A phenylalanine on a β-strand marks this site on the molybdopterin synthase sulfur carrier subunit from Bacillariophyta (diatoms), with aliphatic side chains, a tyrosine and a pair of glutamates nearby. The binder is a helical minibinder of 68 residues. All structures and effects on binding described here are computed predictions, not laboratory measurements.

Target sequence: MAISIRVLFFASAREAAGTTSTTVELDDAADTEALREKLAALYPRLAGLVKDEDNITLALNEEYVQMGEAPRLKNGDTVALIPPISGG

Starting binder: HMSPAERRRLIRATFDALEERGKASDLPPEQKRFFFGFLERARAKEDRLVADMSEFRGIVRALAAIIQ

Predicted structure:
């Protein structure tokens, strides 16, 4: 069965995607890794950004996703793609 | 070197500043709602963040990145 995930793009991810948000369908067993792969396929300009866990933060339903974790997704979840602040 | 009381004050001041920046931002409504929900959940974890400043810094980086 497919699940629908709301994806929010921020900052450079929004620019690379060309939109502020989208809805993505995934397998009902999908986790955030599956979402990263799907987004890389749907938005080629995002591929480098979403594949590099060190350079992008995910938030699942307003909760910070820690590096190295890939929580399972459920229908209706919202995932935010939050690239780092450039500069320093 | 920061006491727990000093950490709590820093956390509150930081979240207060981020809240004001969020209100002033021109984010689309859905993104703006997401930002304030994230901030609200972060405020609810204050005691945990006082104990784990690494988590606090990660949350601040994410919130700041959302509204830049």
């Amino acid at each position: 069965m497919a699940i629908s995930i709301r994806v929010l793009f921020f900052a450079s991810a929004r620019e690379a995607a060309g939109t502020t948000s989208t809805t993505v369908e995934l397998d009902d067993a999908a986790d955030t890794e599956a979402l990263r792969e799907k987004l890389a396929a749907l938005y080629p300009r995002l591929a480098g950004l979403v594949k590099d866990e060190d350079n992008i933060t995910l938030a699942l339903n307003e909760e910070y996703v820690q590096m190295g974790e890939a929580p399972r997704l459920k229908n209706g979840d919202t995932v935010a793609l939050i690239p780092p602040i450039s500069g320093g | 070197h920061m006491s727990p009381a000093e950490r709590r004050r820093l956390i509150r001041a930081t979240f207060d500043a981020l809240e004001e920046r969020g209100k002033a931002s021109d984010l689309p409504p859905e993104q703006k709602r997401f930002f304030f929900g994230f901030l609200e959940r972060a405020r609810a974890k204050e005691d945990r963040l006082v104990a784990d400043m690494s988590e606090f810094r990660g949350i601040v980086r994410a919130l700041a990145a959302i509204i830049q």

At the start, binder helix 2 lays F34 against the target's strands around L8, F10 and A80, while its E30 and R41 form salt bridges with target R6 and E63, respectively. On helix 3, I66 rests on target F10 and I82. Each step alters the binder and is compared with the best design so far.

Step 1 is F38W+Q68R, after which the predicted interface is less stable. Beforehand, F38 on helix 2 lies against target E62 and Y64, and the terminal Q68 against target A11 and I85. The variant cannot be placed reliably on the target, so there are no new contacts to explain the loss or assign it to either change. Both are dropped.

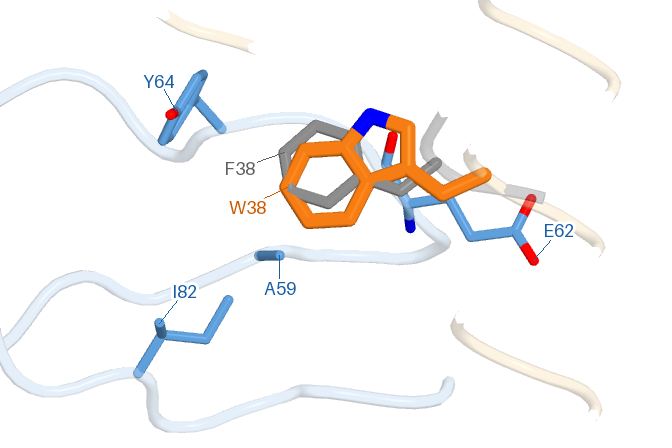
F38W near target A59, E62, Y64 and I82, with the old side chain in gray, the new one in orange and target residues in blue. Here and below, any dashes link polar atoms that lie close in one sampled model; the description keeps to bonds found in a majority of the models.

If A62F is introduced, as in step 2, binding is expected to stay about the same. The alanine on helix 3 touches target I82, and the ring also reaches T57 and Y64. Binder E30 and Q31 gain hydrogen bonds, while F34 loses target T78. The extra coverage brings no clear benefit, and the starting design stays.

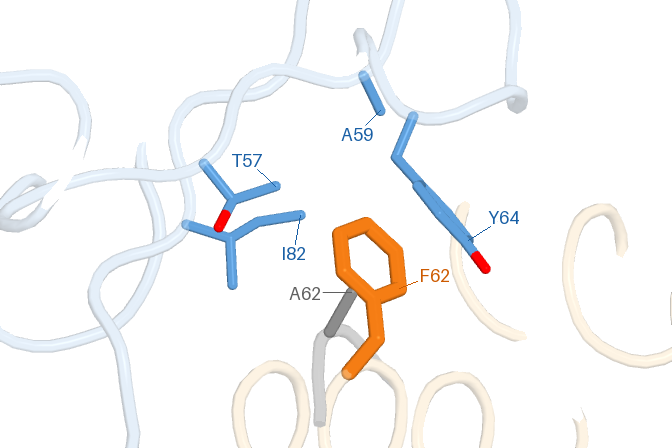
A62F with target T57, A59, Y64 and I82.

Following F38M in step 3, predicted binding is greatly enhanced. The side chain keeps target E62 but trades Y64 for A59 and I82. A flexible, nonpolar methionine probably fits this aliphatic patch better than a rigid ring. Binder L27 and I59 also settle onto target F10 and Y64, respectively, although R41 loses its salt bridge to target E63. F38M is carried forward.

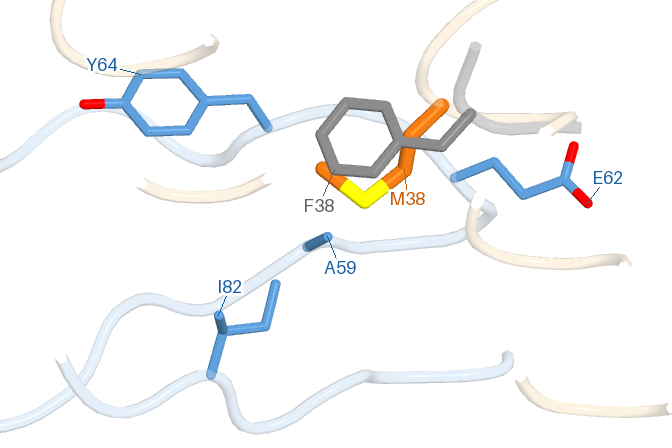
F38M with target A59, E62, Y64 and I82.

In step 4, the predicted effect of M38R is weaker binding. Arginine leaves target A59 and I82 for a hydrogen bond to the E62 backbone, a salt bridge with E63 and contact with Y64. Binder F34 gains target I82 but loses L8 and T78, and binder L27 leaves target F10. The new polar bonds apparently do not repay the lost nonpolar packing, so M38 stays.

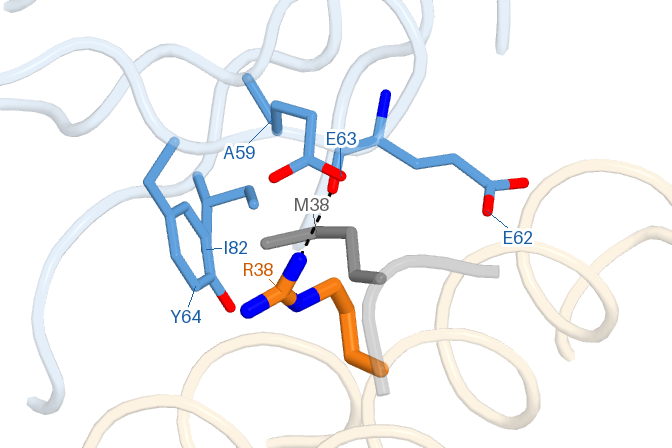
M38R with target A59, E62, E63, Y64 and I82.

Step 5 tries G37N, and the modelled consequence for complex formation is a loss. The glycine on helix 2 only grazes target E62, whereas asparagine lies against it and forms a hydrogen bond. However, binder M38 shifts from target I82 to Y64, and L27 loses target F10. The added side chain may disturb the way the helix sits. Glycine is retained.

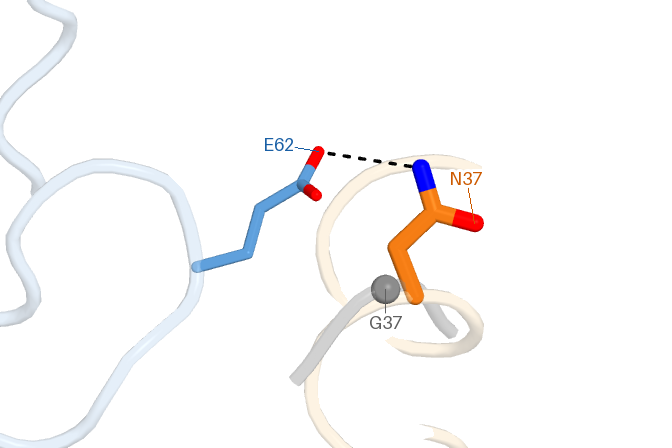
G37N beside target E62.

After K45E in step 6, the computed interface is less stable. The lysine on helix 2 forms a salt bridge with target E63, while glutamate finds no lasting partner. Binder R41 also loses its hydrogen bond to the backbone of target N61. This acidic edge of the target probably favors a positive charge opposite it, and K45 is kept.

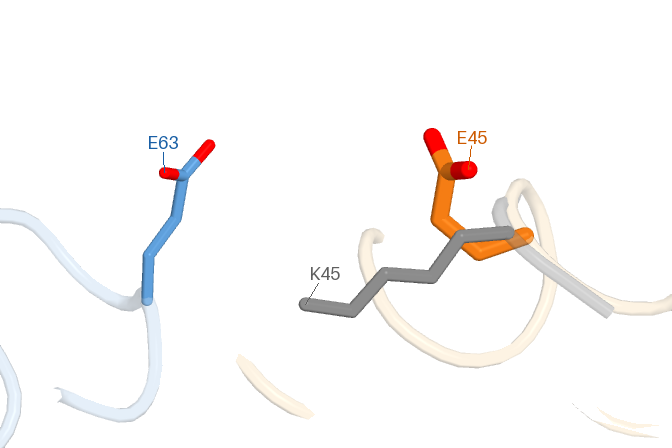
K45E beside target E63.

If M38F+G58R is introduced, as in step 7, binding is predicted to weaken. The ring at 38 keeps target A59 and E62 and adds E63 and Y64, but gives up I82, and binder L27 loses target F10. Position 58 on helix 3 merely brushes target Y64 with either residue. The result agrees with the earlier preference for methionine, though a cost from G58R cannot be excluded. Neither change is kept.

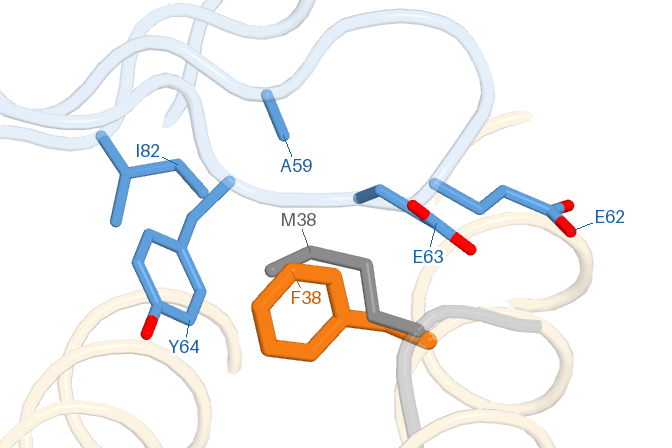
M38F with target A59, E62, E63, Y64 and I82.

Following I66M in step 8, modelled binding is enhanced. Both residues contact target F10 and I82, so the visible differences lie elsewhere. Binder Q31 gains a hydrogen bond to the backbone of target F9, R41 exchanges its bond to target N61 for the E63 salt bridge, and M38 moves from target I82 to Y64. Removing a β-branched side chain may let the helices settle differently. I66M joins the best design so far.

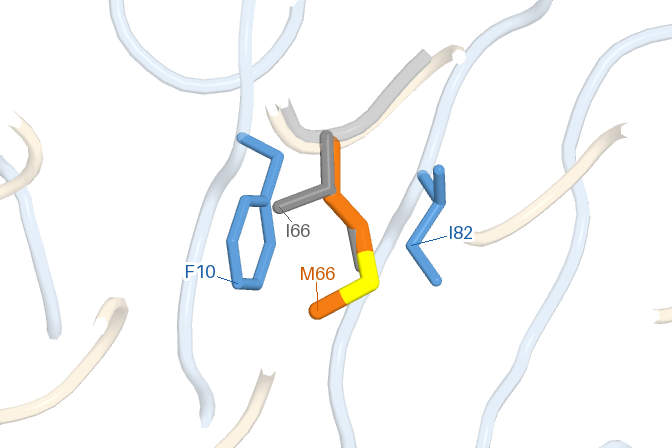
I66M with target F10 and I82.

The expected effect of E30F in step 9 is that binding gets weaker. Phenylalanine still touches target L8 and lies along R6, but cannot form the glutamate's salt bridge with that arginine. With no other contacts altered, the lost charge pair is the likely cause. E30 stays.

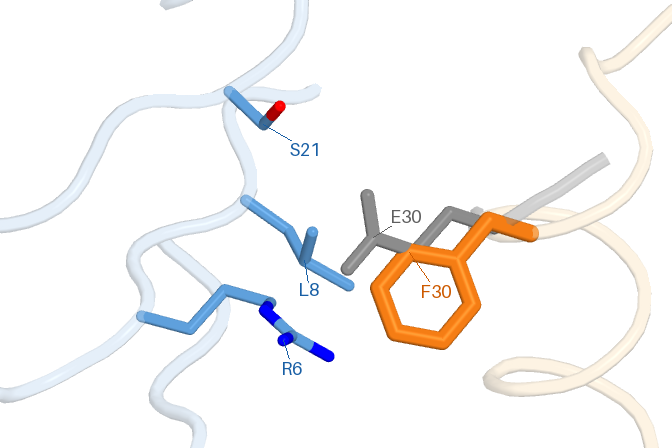
E30F with target R6, L8 and S21.

Step 10 tries L27F, with a predicted loss for complex formation. In the loop before helix 2, either side chain rests on target F10, and binder E30 even gains a hydrogen bond to target S21. The contacts do not explain this result. Leucine is retained.

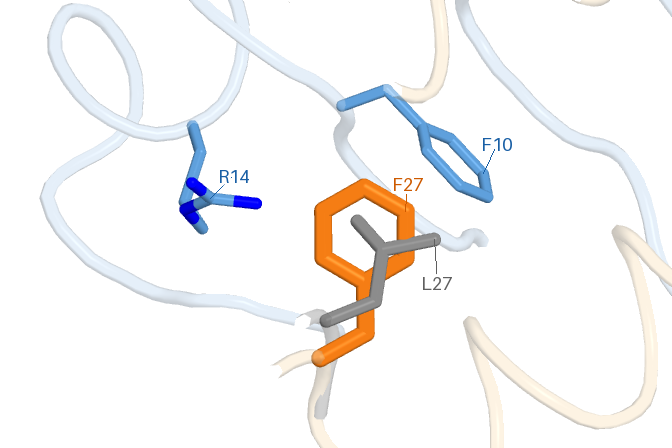
L27F with target F10 and R14.

After E55L in step 11, the modelled interface is more stable. The glutamate on helix 3 hardly reaches target Q66, whereas leucine sits against both Y64 and Q66. A nonpolar side chain plausibly covers the tyrosine ring better, and removing a negative charge near the target's acidic loop may also help. E55L is carried forward.

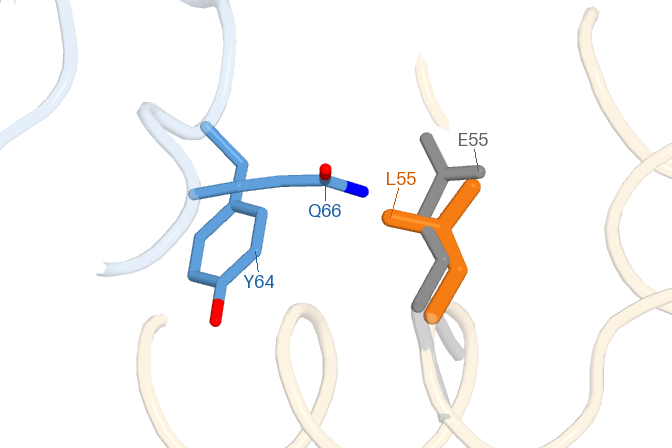
E55L with target Y64 and Q66.

If A62L is introduced, as in step 12, predicted binding stays about the same. The alanine now touches target Y64, and leucine adds T57 and I82. Meanwhile, binder M38 and L55 both lose target Y64, and L55 also loses Q66. The larger residue seems to gain its contacts at its neighbors' expense, and A62 remains.

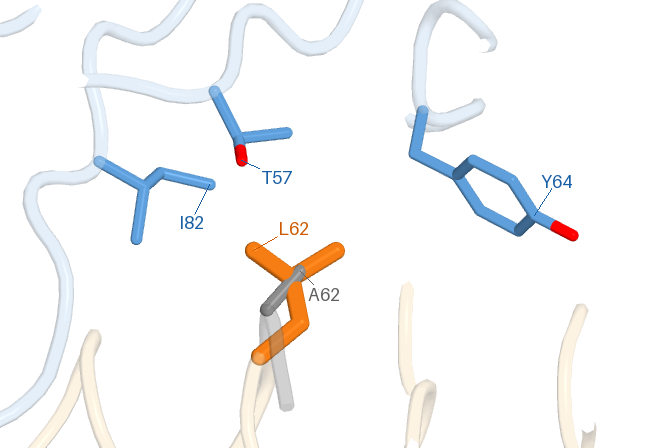
A62L with target T57, Y64 and I82.

Following L55N in step 13, computed binding is reduced. Asparagine gives up the leucine's hold on target Y64 and only skims Q66, while binder I59 and A62 also come away from the tyrosine. Both polar residues tried at 55 thus fare worse than leucine, which suggests that nonpolar packing is what counts here. L55 is kept.

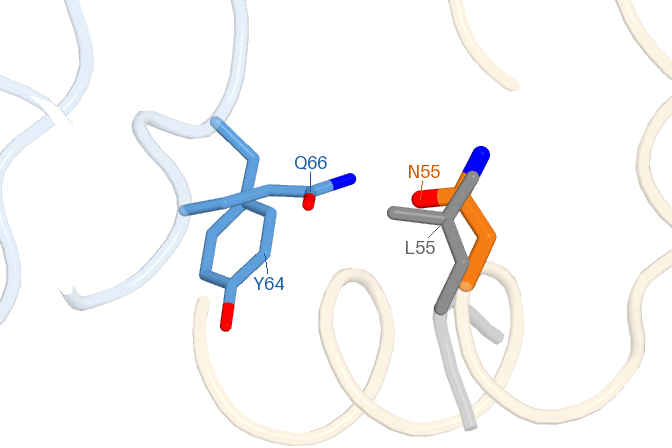
L55N with target Y64 and Q66.

In step 14, the predicted effect of P28Y+M66A is stronger binding. In the loop before helix 2, proline touches target T20, and tyrosine extends to R14 as well. Alanine at 66 still meets target F10 and I82 despite its size. Binder F34 gains target F10, M38 returns from target Y64 to I82, and R41 recovers its bond to the backbone of target N61. A closer fit around the alanine or the tyrosine's reach could be responsible, but neither is tested alone. Both changes are carried forward.

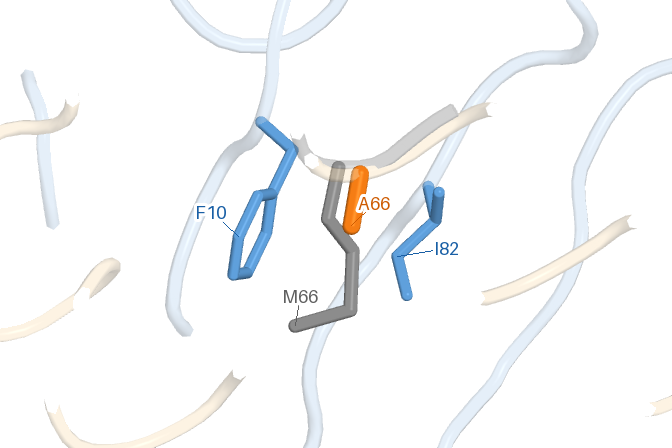
M66A with target F10 and I82.

Step 15 tries Y28P+A65G, which makes little difference to predicted complex formation. Proline now touches both target R14 and T20, as tyrosine does. On helix 3, glycine loses the alanine's contact with target P84 and only grazes nearby residues, while binder A64 picks up target I85. Tyrosine may therefore be dispensable at 28, although the paired changes could offset each other. Neither is adopted.

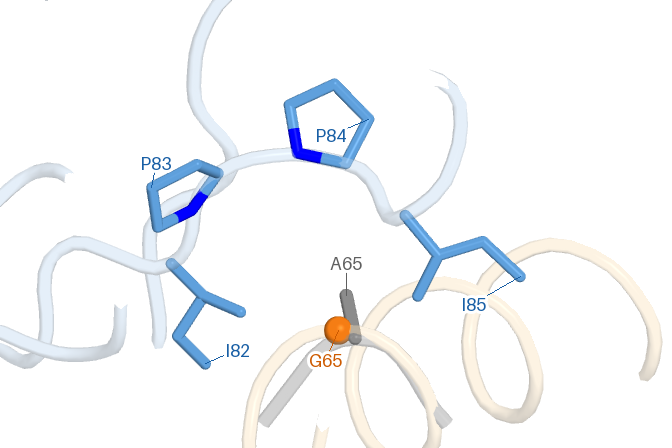
A65G with target I82, P83, P84 and I85.

After A64W in step 16, the modelled interface is about as stable as before. Tryptophan on helix 3 lies against target I85, which alanine scarcely reaches, but binder Q68 loses its contact with target A11 and its hydrogen bond to the P83 backbone. Gain and loss appear to cancel, and A64 stays.

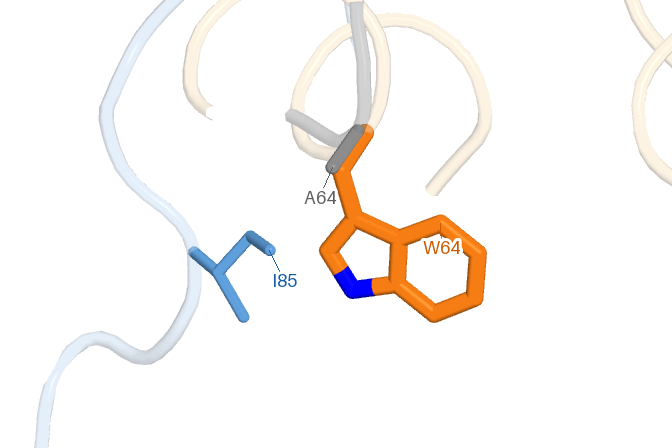
A64W beside target I85.

The best design overall is the one from step 14. It differs from the start by P28Y+F38M+E55L+I66A and is predicted to bind far better, with a confidently modelled interface.

Final binder: HMSPAERRRLIRATFDALEERGKASDLYPEQKRFFFGMLERARAKEDRLVADMSLFRGIVRALAAAIQ

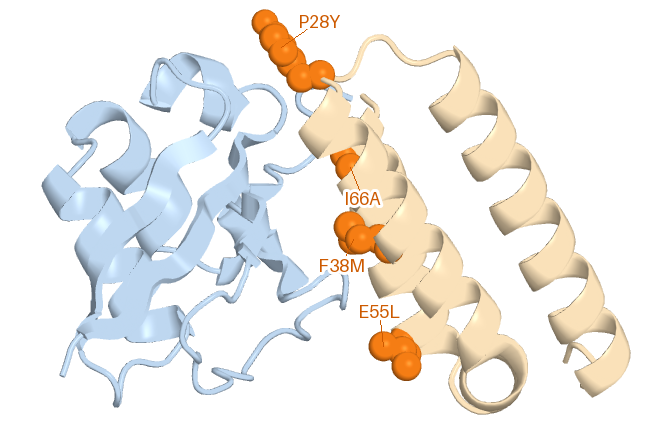
The whole final complex, with the target in pale blue, the binder in pale orange and the side chains that differ from the start as orange spheres.

For this target, the predictions favor a nonpolar center flanked by matched charges. Binder F34, never varied here, spans the target's strands around L8, F10 and A80. Beside it, position 38 does best with a flexible methionine that reaches target A59 and I82. Leucine is favored at 27, against target F10, and at 55, against target Y64 and Q66. At 66, methionine outperforms isoleucine, and alanine serves in the best design, where it arrives together with Y28. Around this center, the predictions favor an acidic residue at 30 facing target R6 and a basic one at 45 facing target E63, with binder Q31 and R41 supplying hydrogen bonds to the target's backbone.

The predictions argue against an aromatic ring or arginine at 38, phenylalanine at 27 or 30, asparagine in place of G37, a negative charge at 45 and polar side chains at 55. Extra bulk at 62 or 64 adds local contacts without a predicted gain in binding, so alanine is enough at both.